Edits to a nanobody directed at a DUF1436 domain-containing protein from Escherichia coli

The surface that the nanobody covers on its target, an Escherichia coli DUF1436 domain-containing protein, is made of strands and loops, with a smaller contribution from helices. It mixes aromatic and aliphatic side chains with glycines and charged groups. Every structure and binding effect described here is predicted by computation, and none is measured.

Target sequence: MNSVKHFPVGCITEVYEYKDYFWVIEKSFQVWPDEGGPTERVALAGSLPVHCTSKDIGDVCLKALLNFNSQKPPYKPWELTELRKLFCSWVGVKNWNSFYKNARYVWVMGDNLGKVEIIPVDNCNLFPYETGINDSAIYVDNGFDSEGLGSGIFKAFKYATNHPDRKK

Starting nanobody sequence: EVQLVESGGGLVQAGGSLRLSCAASGFTFSSNRMTWYRQAPGKEREWVAAISARGTTYYADSVKGRFTISRDNSKNTVYLQMNSLKPEDTAVYYCNVFRLGDNGFFRSYWGQGTQVTVSS

Residues are numbered sequentially along each chain, not by an antibody scheme. In the starting model, the binder's third complementarity-determining region (CDR3) lies across target strands and adjoining loops, while CDR1 and CDR2 meet the loop around target Val31. The framework also takes part: binder Glu44 forms a salt bridge with target Arg84, and binder Trp47 rests against target Pro77 and Trp78. Each mutant is made from, and compared with, the best design so far, called the reference.

(1) R107N, in CDR3, ranks far worse than the starting design. In the reference, binder Arg107 forms a salt bridge with Glu117 on a target strand, whereas the mutant cannot be placed reliably on the target. Asparagine is neutral and much shorter, so it probably fails to reach the carboxylate.

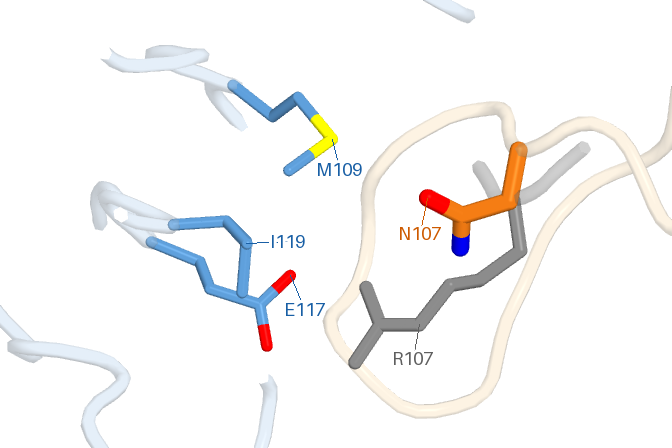
R107N overlaid on the reference pose near target Met109, Glu117 and Ile119, with the old side chain in gray, the new one in orange and target residues in blue. Each close-up shows one of several predicted models, with close polar atoms joined by dashes; the description keeps to bonds found in a majority of the models.

(2) R107Y is strongly disfavored by the calculation. No dependable binding mode emerges to replace the one in which binder Arg107 pairs with target Glu117. Tyrosine can donate a hydrogen bond, but its hydroxyl sits at the end of a large, rigid ring that may not point it toward the acid.

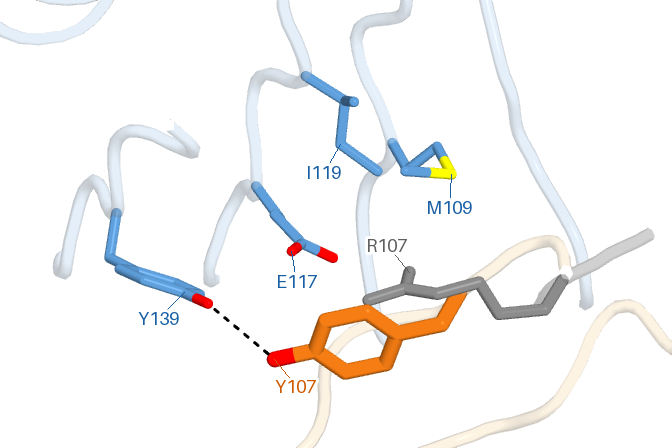
R107Y with target Met109, Glu117, Ile119 and Tyr139.

(3) F106S, also in CDR3, is predicted to bind much more weakly. Binder Phe106 lies against target Val9 and Gly10, where the absence of a glycine side chain lets a ring approach the backbone. The mutant's position is uncertain, plausibly because a small, polar serine leaves this patch uncovered.

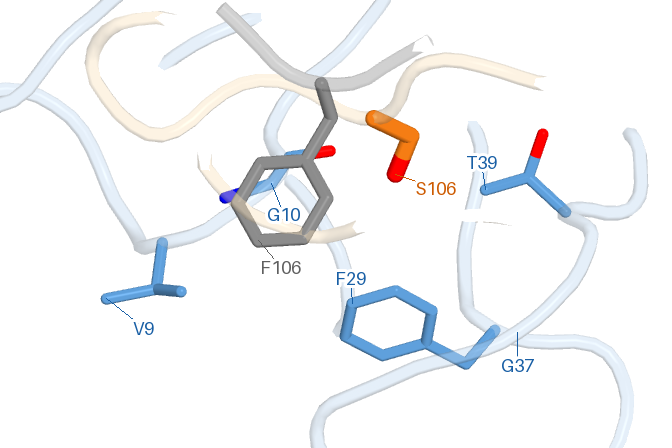
F106S overlaid on the reference pose, with target Val9, Gly10, Phe29, Gly37 and Thr39.

(4) R107F is far less likely to bind, by the model. Phenylalanine offers neither a charge nor a hydrogen-bond donor in place of the salt bridge to target Glu117, and the complex is poorly defined. Together with mutants 1 and 2, this suggests that the position needs a well-placed polar partner for the glutamate, and that bulk is no substitute.

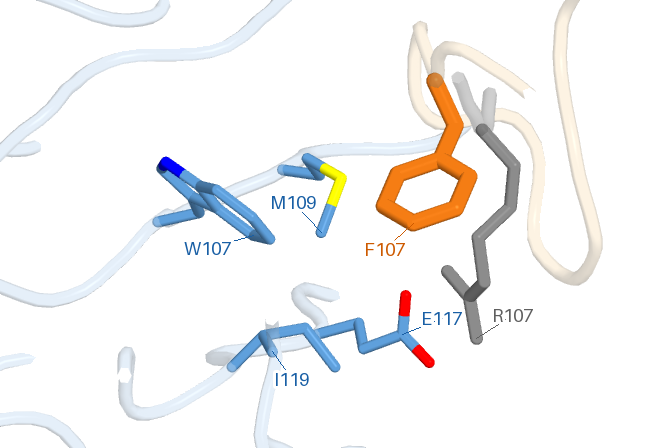
R107F overlaid on the reference pose, with target Trp107, Met109, Glu117 and Ile119.

(5) The CDR3 edit F105R is predicted to be severely damaging. Binder Phe105 nestles among target Met109, Gly110, Asp111, Lys115, Val116, Glu117 and Tyr139, all in strands. The acidic neighbors might seem to invite an arginine, yet the mutant has no trustworthy placement. The likely reading is that this site suits a flat ring laid over backbone and the nonpolar parts of side chains.

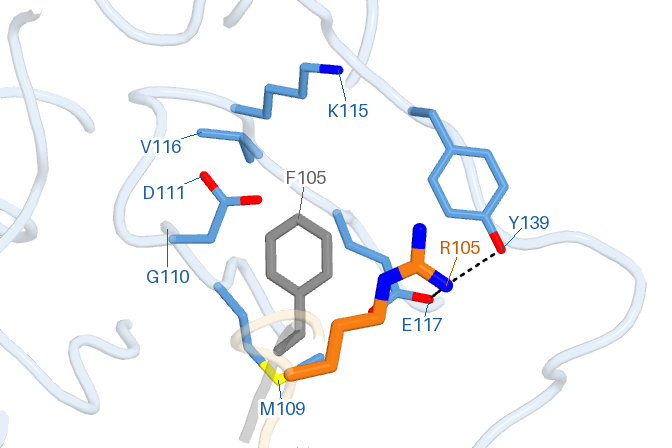
F105R among target Met109, Gly110, Asp111, Lys115, Val116, Glu117 and Tyr139.

(6) Y59P in CDR2, combined with F105L, ranks far worse. In the reference, binder Tyr59 only grazes target Trp78, while binder Phe105 fills the strand site just described. The new contacts cannot be assigned with confidence. Leucine keeps the hydrophobicity but lacks the aromatic face, and proline may distort the binder's backbone, so either edit or both could be responsible.

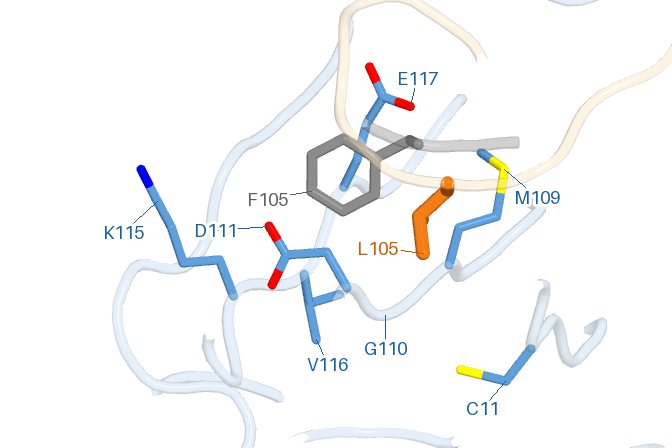
F105L overlaid on the reference pose, with target residues including Cys11, Met109, Gly110, Lys115 and Glu117.

(7) The calculation strongly disfavors S108D, in CDR3. Binder Ser108 has no persistent contact with the target, and the mutant yields no reliable complex, so contacts do not explain the result. An effect of the added negative charge on the loop, or on the neighboring binder Arg107, is only a possibility.

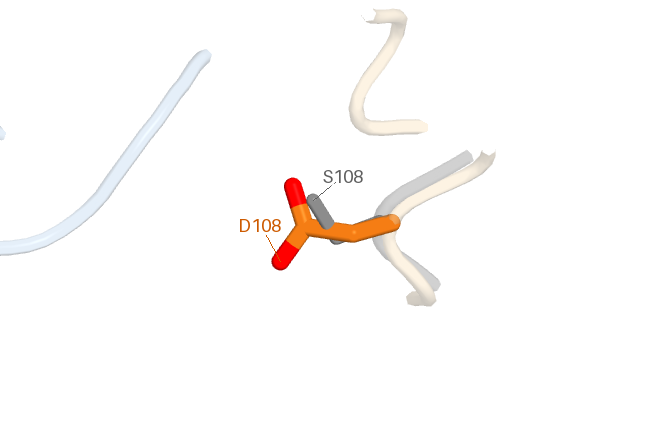
S108D, with no target residue near enough to be drawn.

(8) R33S, in CDR1, is predicted to bind more weakly, though by a smaller margin than the preceding mutants. Binder Arg33 touches target Val31, forms a salt bridge with target Asp34 and hydrogen-bonds to the backbone of target Gly36. With serine, the binding mode is unresolved. Its small, polar side chain may cover too little of this loop, although the edit does not separate loss of charge from loss of packing.

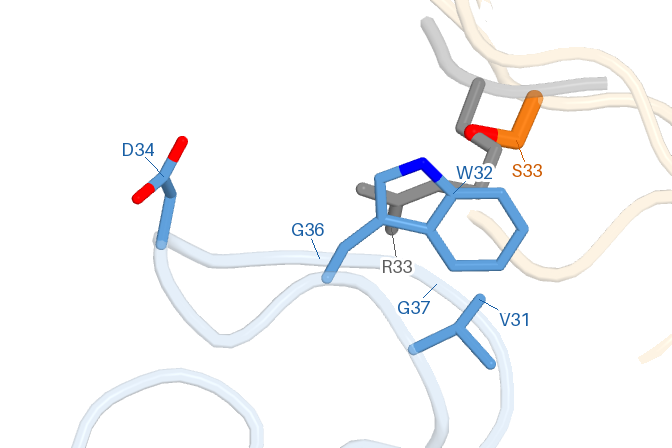
R33S beside target Val31, Trp32, Asp34, Gly36 and Gly37.

(9) N96Y and G104R, both in CDR3, together make the nanobody much less likely to bind, by the model. Binder Asn96 and Gly104 make only glancing contact with target Pro38 and Asp111, respectively, and the mutant cannot be positioned with confidence. Such marginal contacts explain little. Both edits add bulk that might crowd the interface or reshape CDR3, but their effects are not separated here.

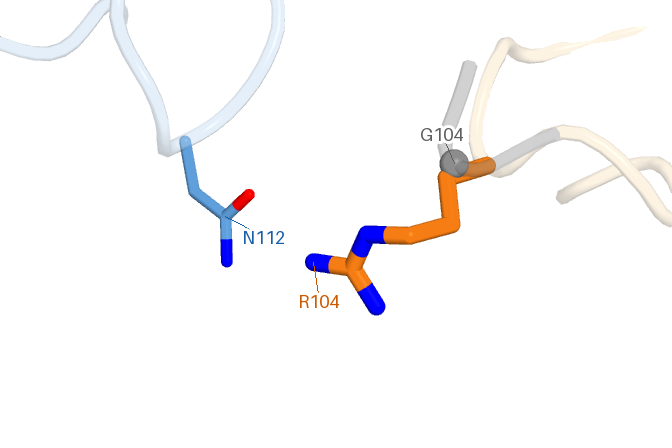
G104R near target Asn112.

(10) The CDR3 pair F98S and R107F is predicted to be highly damaging. The edits remove both the binder ring that lies on target Phe29, Gly37, Pro38 and Thr39 and the salt bridge to target Glu117, and no credible arrangement takes their place. Because R107F alone already ranks far worse, this mutant says little about F98S itself.

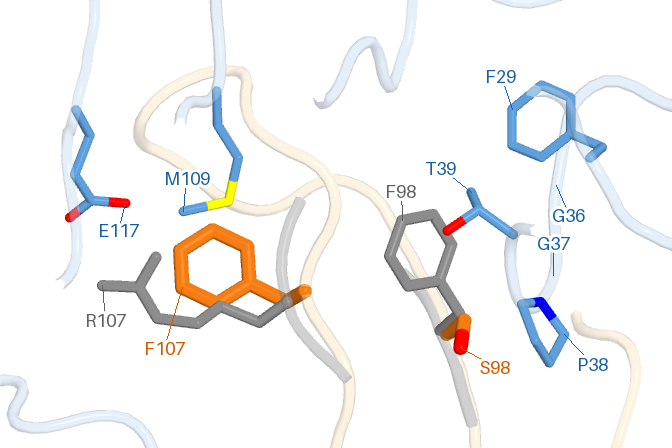
F98S and R107F overlaid on the reference pose, with target residues including Phe29, Gly37, Pro38, Thr39 and Glu117.

(11) G104Y ranks far worse than the reference, which is still the starting design. The faint contact of binder Gly104 with target Asp111 does not account for this, and the tyrosine's contacts are undetermined. Glycine permits backbone angles that other residues resist, so it may shape the turn that presents binder Phe105 and Phe106. That inference would also fit mutant 9.

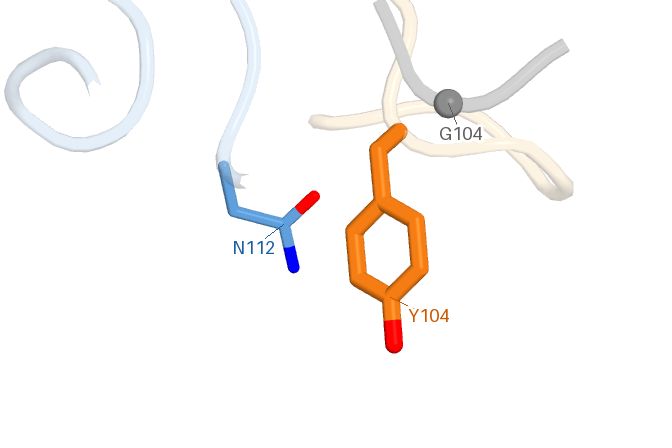
G104Y overlaid on the reference pose, near target Asn112.

(12) F98Y is predicted to bind much more tightly. Binder Tyr98 keeps the ring contacts with target Phe29, Gly37, Pro38 and Thr39 and adds a hydrogen bond to the backbone of target Gly10. The two side chains differ only by a hydroxyl, so the gain probably comes from satisfying a backbone polar group without giving up any packing. This mutant becomes the reference.

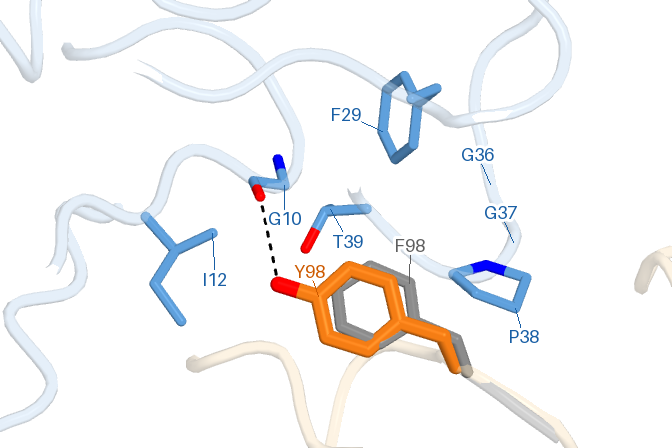
F98Y with target Gly10, Ile12, Phe29 and Gly36 through Thr39.

(13) T56S and Y58K, made together in CDR2, are favored by the calculation. Binder Thr56 has no lasting target contact, whereas Ser56 rests on target Trp32. Binder Lys58 retains the tyrosine's contact with target Val31 and also reaches Trp32. Nearby, binder Arg33 exchanges its packing on target Val31 and Gly37 for Trp32 and gains hydrogen bonds to the backbone of target Gln30 and Trp32, while binder Tyr98 loses touch with target Thr39. The slimmer side chains may let the target tryptophan settle against the binder, but neither edit can be credited alone. Both are carried forward.

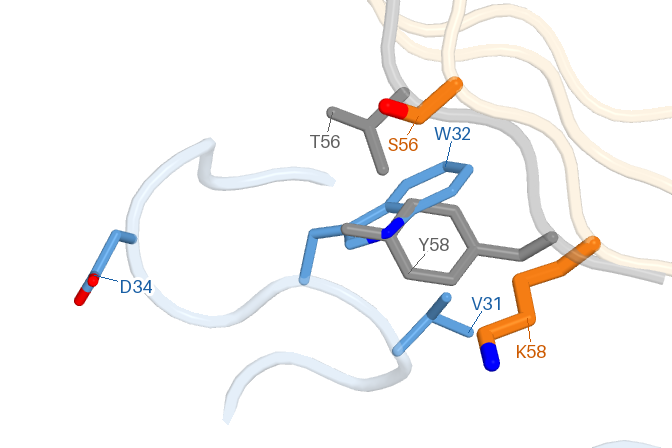
T56S and Y58K with target Val31, Trp32 and Asp34.

(14) T57M, in CDR2, is predicted to be tolerated, ranking about level with the reference. Threonine and methionine alike merely brush target Trp32. The longer, more hydrophobic side chain apparently finds nothing further to cover, and the reference keeps Thr57.

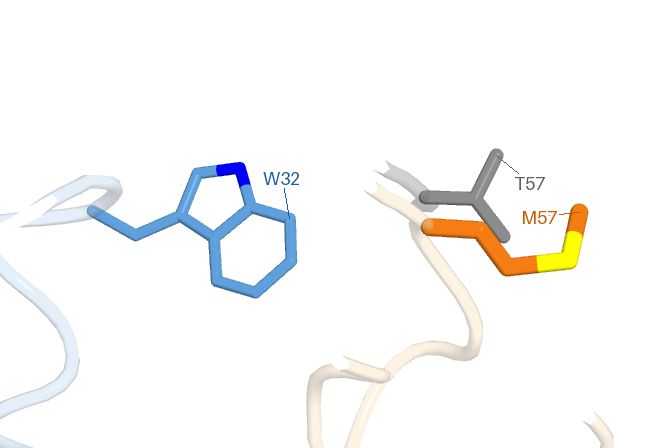
T57M next to target Trp32.

(15) R33P ranks better than the reference. At this stage binder Arg33 hydrogen-bonds to the backbone of target Gln30, Trp32 and Gly36 and lies against target Trp32 and Pro38. Proline gives up those hydrogen bonds and fits against target Trp32, Glu35 and Gly37, and binder Tyr98 regains its contact with target Thr39. A compact nonpolar ring may match this loop and stiffen CDR1 in a way that serine cannot, although R33S is tested in an earlier background. R33P joins the reference.

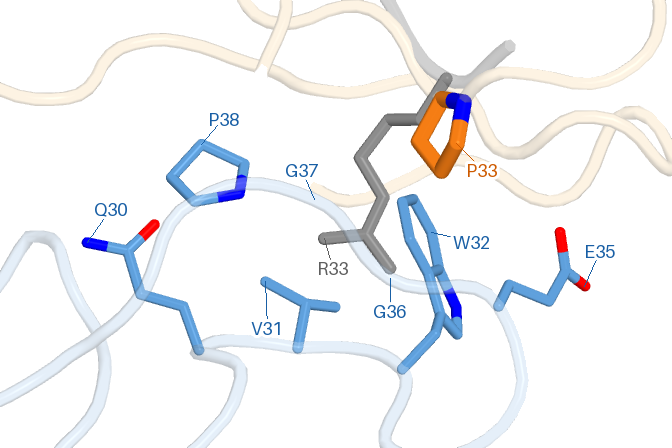
R33P with target Gln30 through Trp32 and Glu35 through Pro38.

(16) P33Q with R107H leaves predicted binding essentially unchanged. Binder Gln33 still meets target Trp32 and Gly37 but not Glu35. Binder His107 replaces the salt bridge to target Glu117 with a hydrogen bond and, like the arginine in the reference, touches target Ile119. Elsewhere, binder Lys58 gains contact with target Trp78, and binder Asn103 hydrogen-bonds to target Tyr139. A suitably placed donor may therefore suffice at binder position 107, though the edits could offset one another and the improved background may cushion a loss. Neither edit is kept.

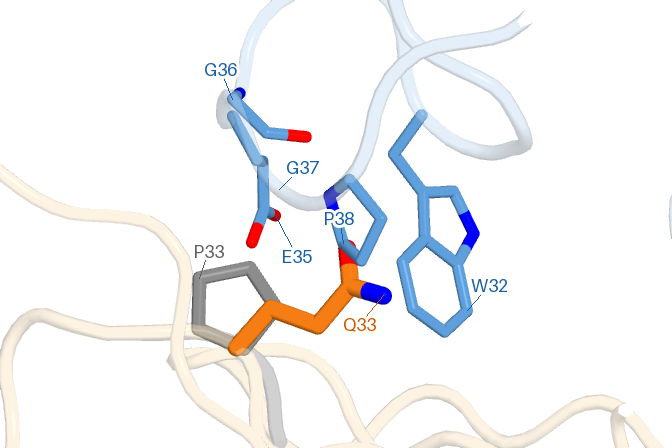
P33Q with target Trp32, Glu35, Gly36, Gly37 and Pro38.

The best design overall is mutant 15, which carries R33P, T56S, Y58K and F98Y. It ranks far better than the starting nanobody, and its interface is predicted with confidence.

Final nanobody sequence: EVQLVESGGGLVQAGGSLRLSCAASGFTFSSNPMTWYRQAPGKEREWVAAISARGSTKYADSVKGRFTISRDNSKNTVYLQMNSLKPEDTAVYYCNVYRLGDNGFFRSYWGQGTQVTVSS

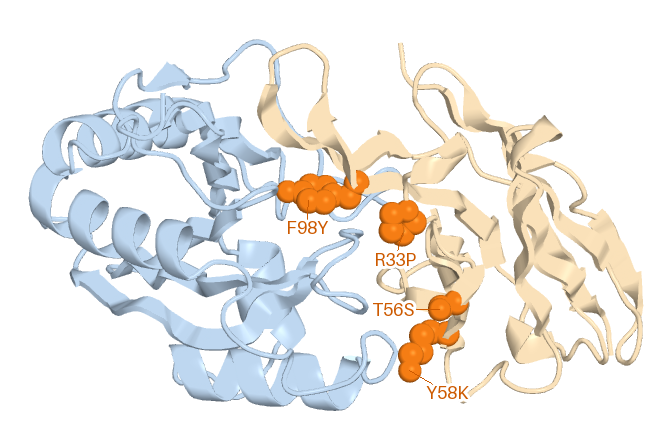
The whole final complex, with the target in pale blue, the binder in pale orange and the side chains that differ from the start as orange spheres.

Against this target, the predictions favor a CDR3 with aromatic side chains at positions 98, 105 and 106. Binder Tyr98 covers target Phe29, Gly37 and Thr39 while hydrogen-bonding to the backbone of target Gly10. Binder Phe105 occupies the strand site around target Met109 and Val116, and binder Phe106 covers target Val9 and Gly10. Target Glu117 is best met by polar partners, namely binder Asn103 and Arg107, with histidine a possible alternative at 107.

Around target Trp32, the predictions favor compact residues that pack closely, with proline at binder position 33 and serine at 56, the latter tested only alongside lysine at 58. Binder Ala50 and Ser52 also line this tryptophan, and binder Arg54 forms a salt bridge with target Glu35. In the framework, binder Tyr37, Glu44, Trp47 and Tyr94 meet target Pro38, Arg84, Trp78 and Phe127, respectively. These supporting contacts are modelled but are not tested by any edit.

The predictions disfavor arginine in place of binder Phe105, serine at 33 or 106, and asparagine, tyrosine or phenylalanine at 107. They also argue against a bulky residue in place of binder Gly104 or an aspartate in place of binder Ser108, even though these positions have little or no contact with the target.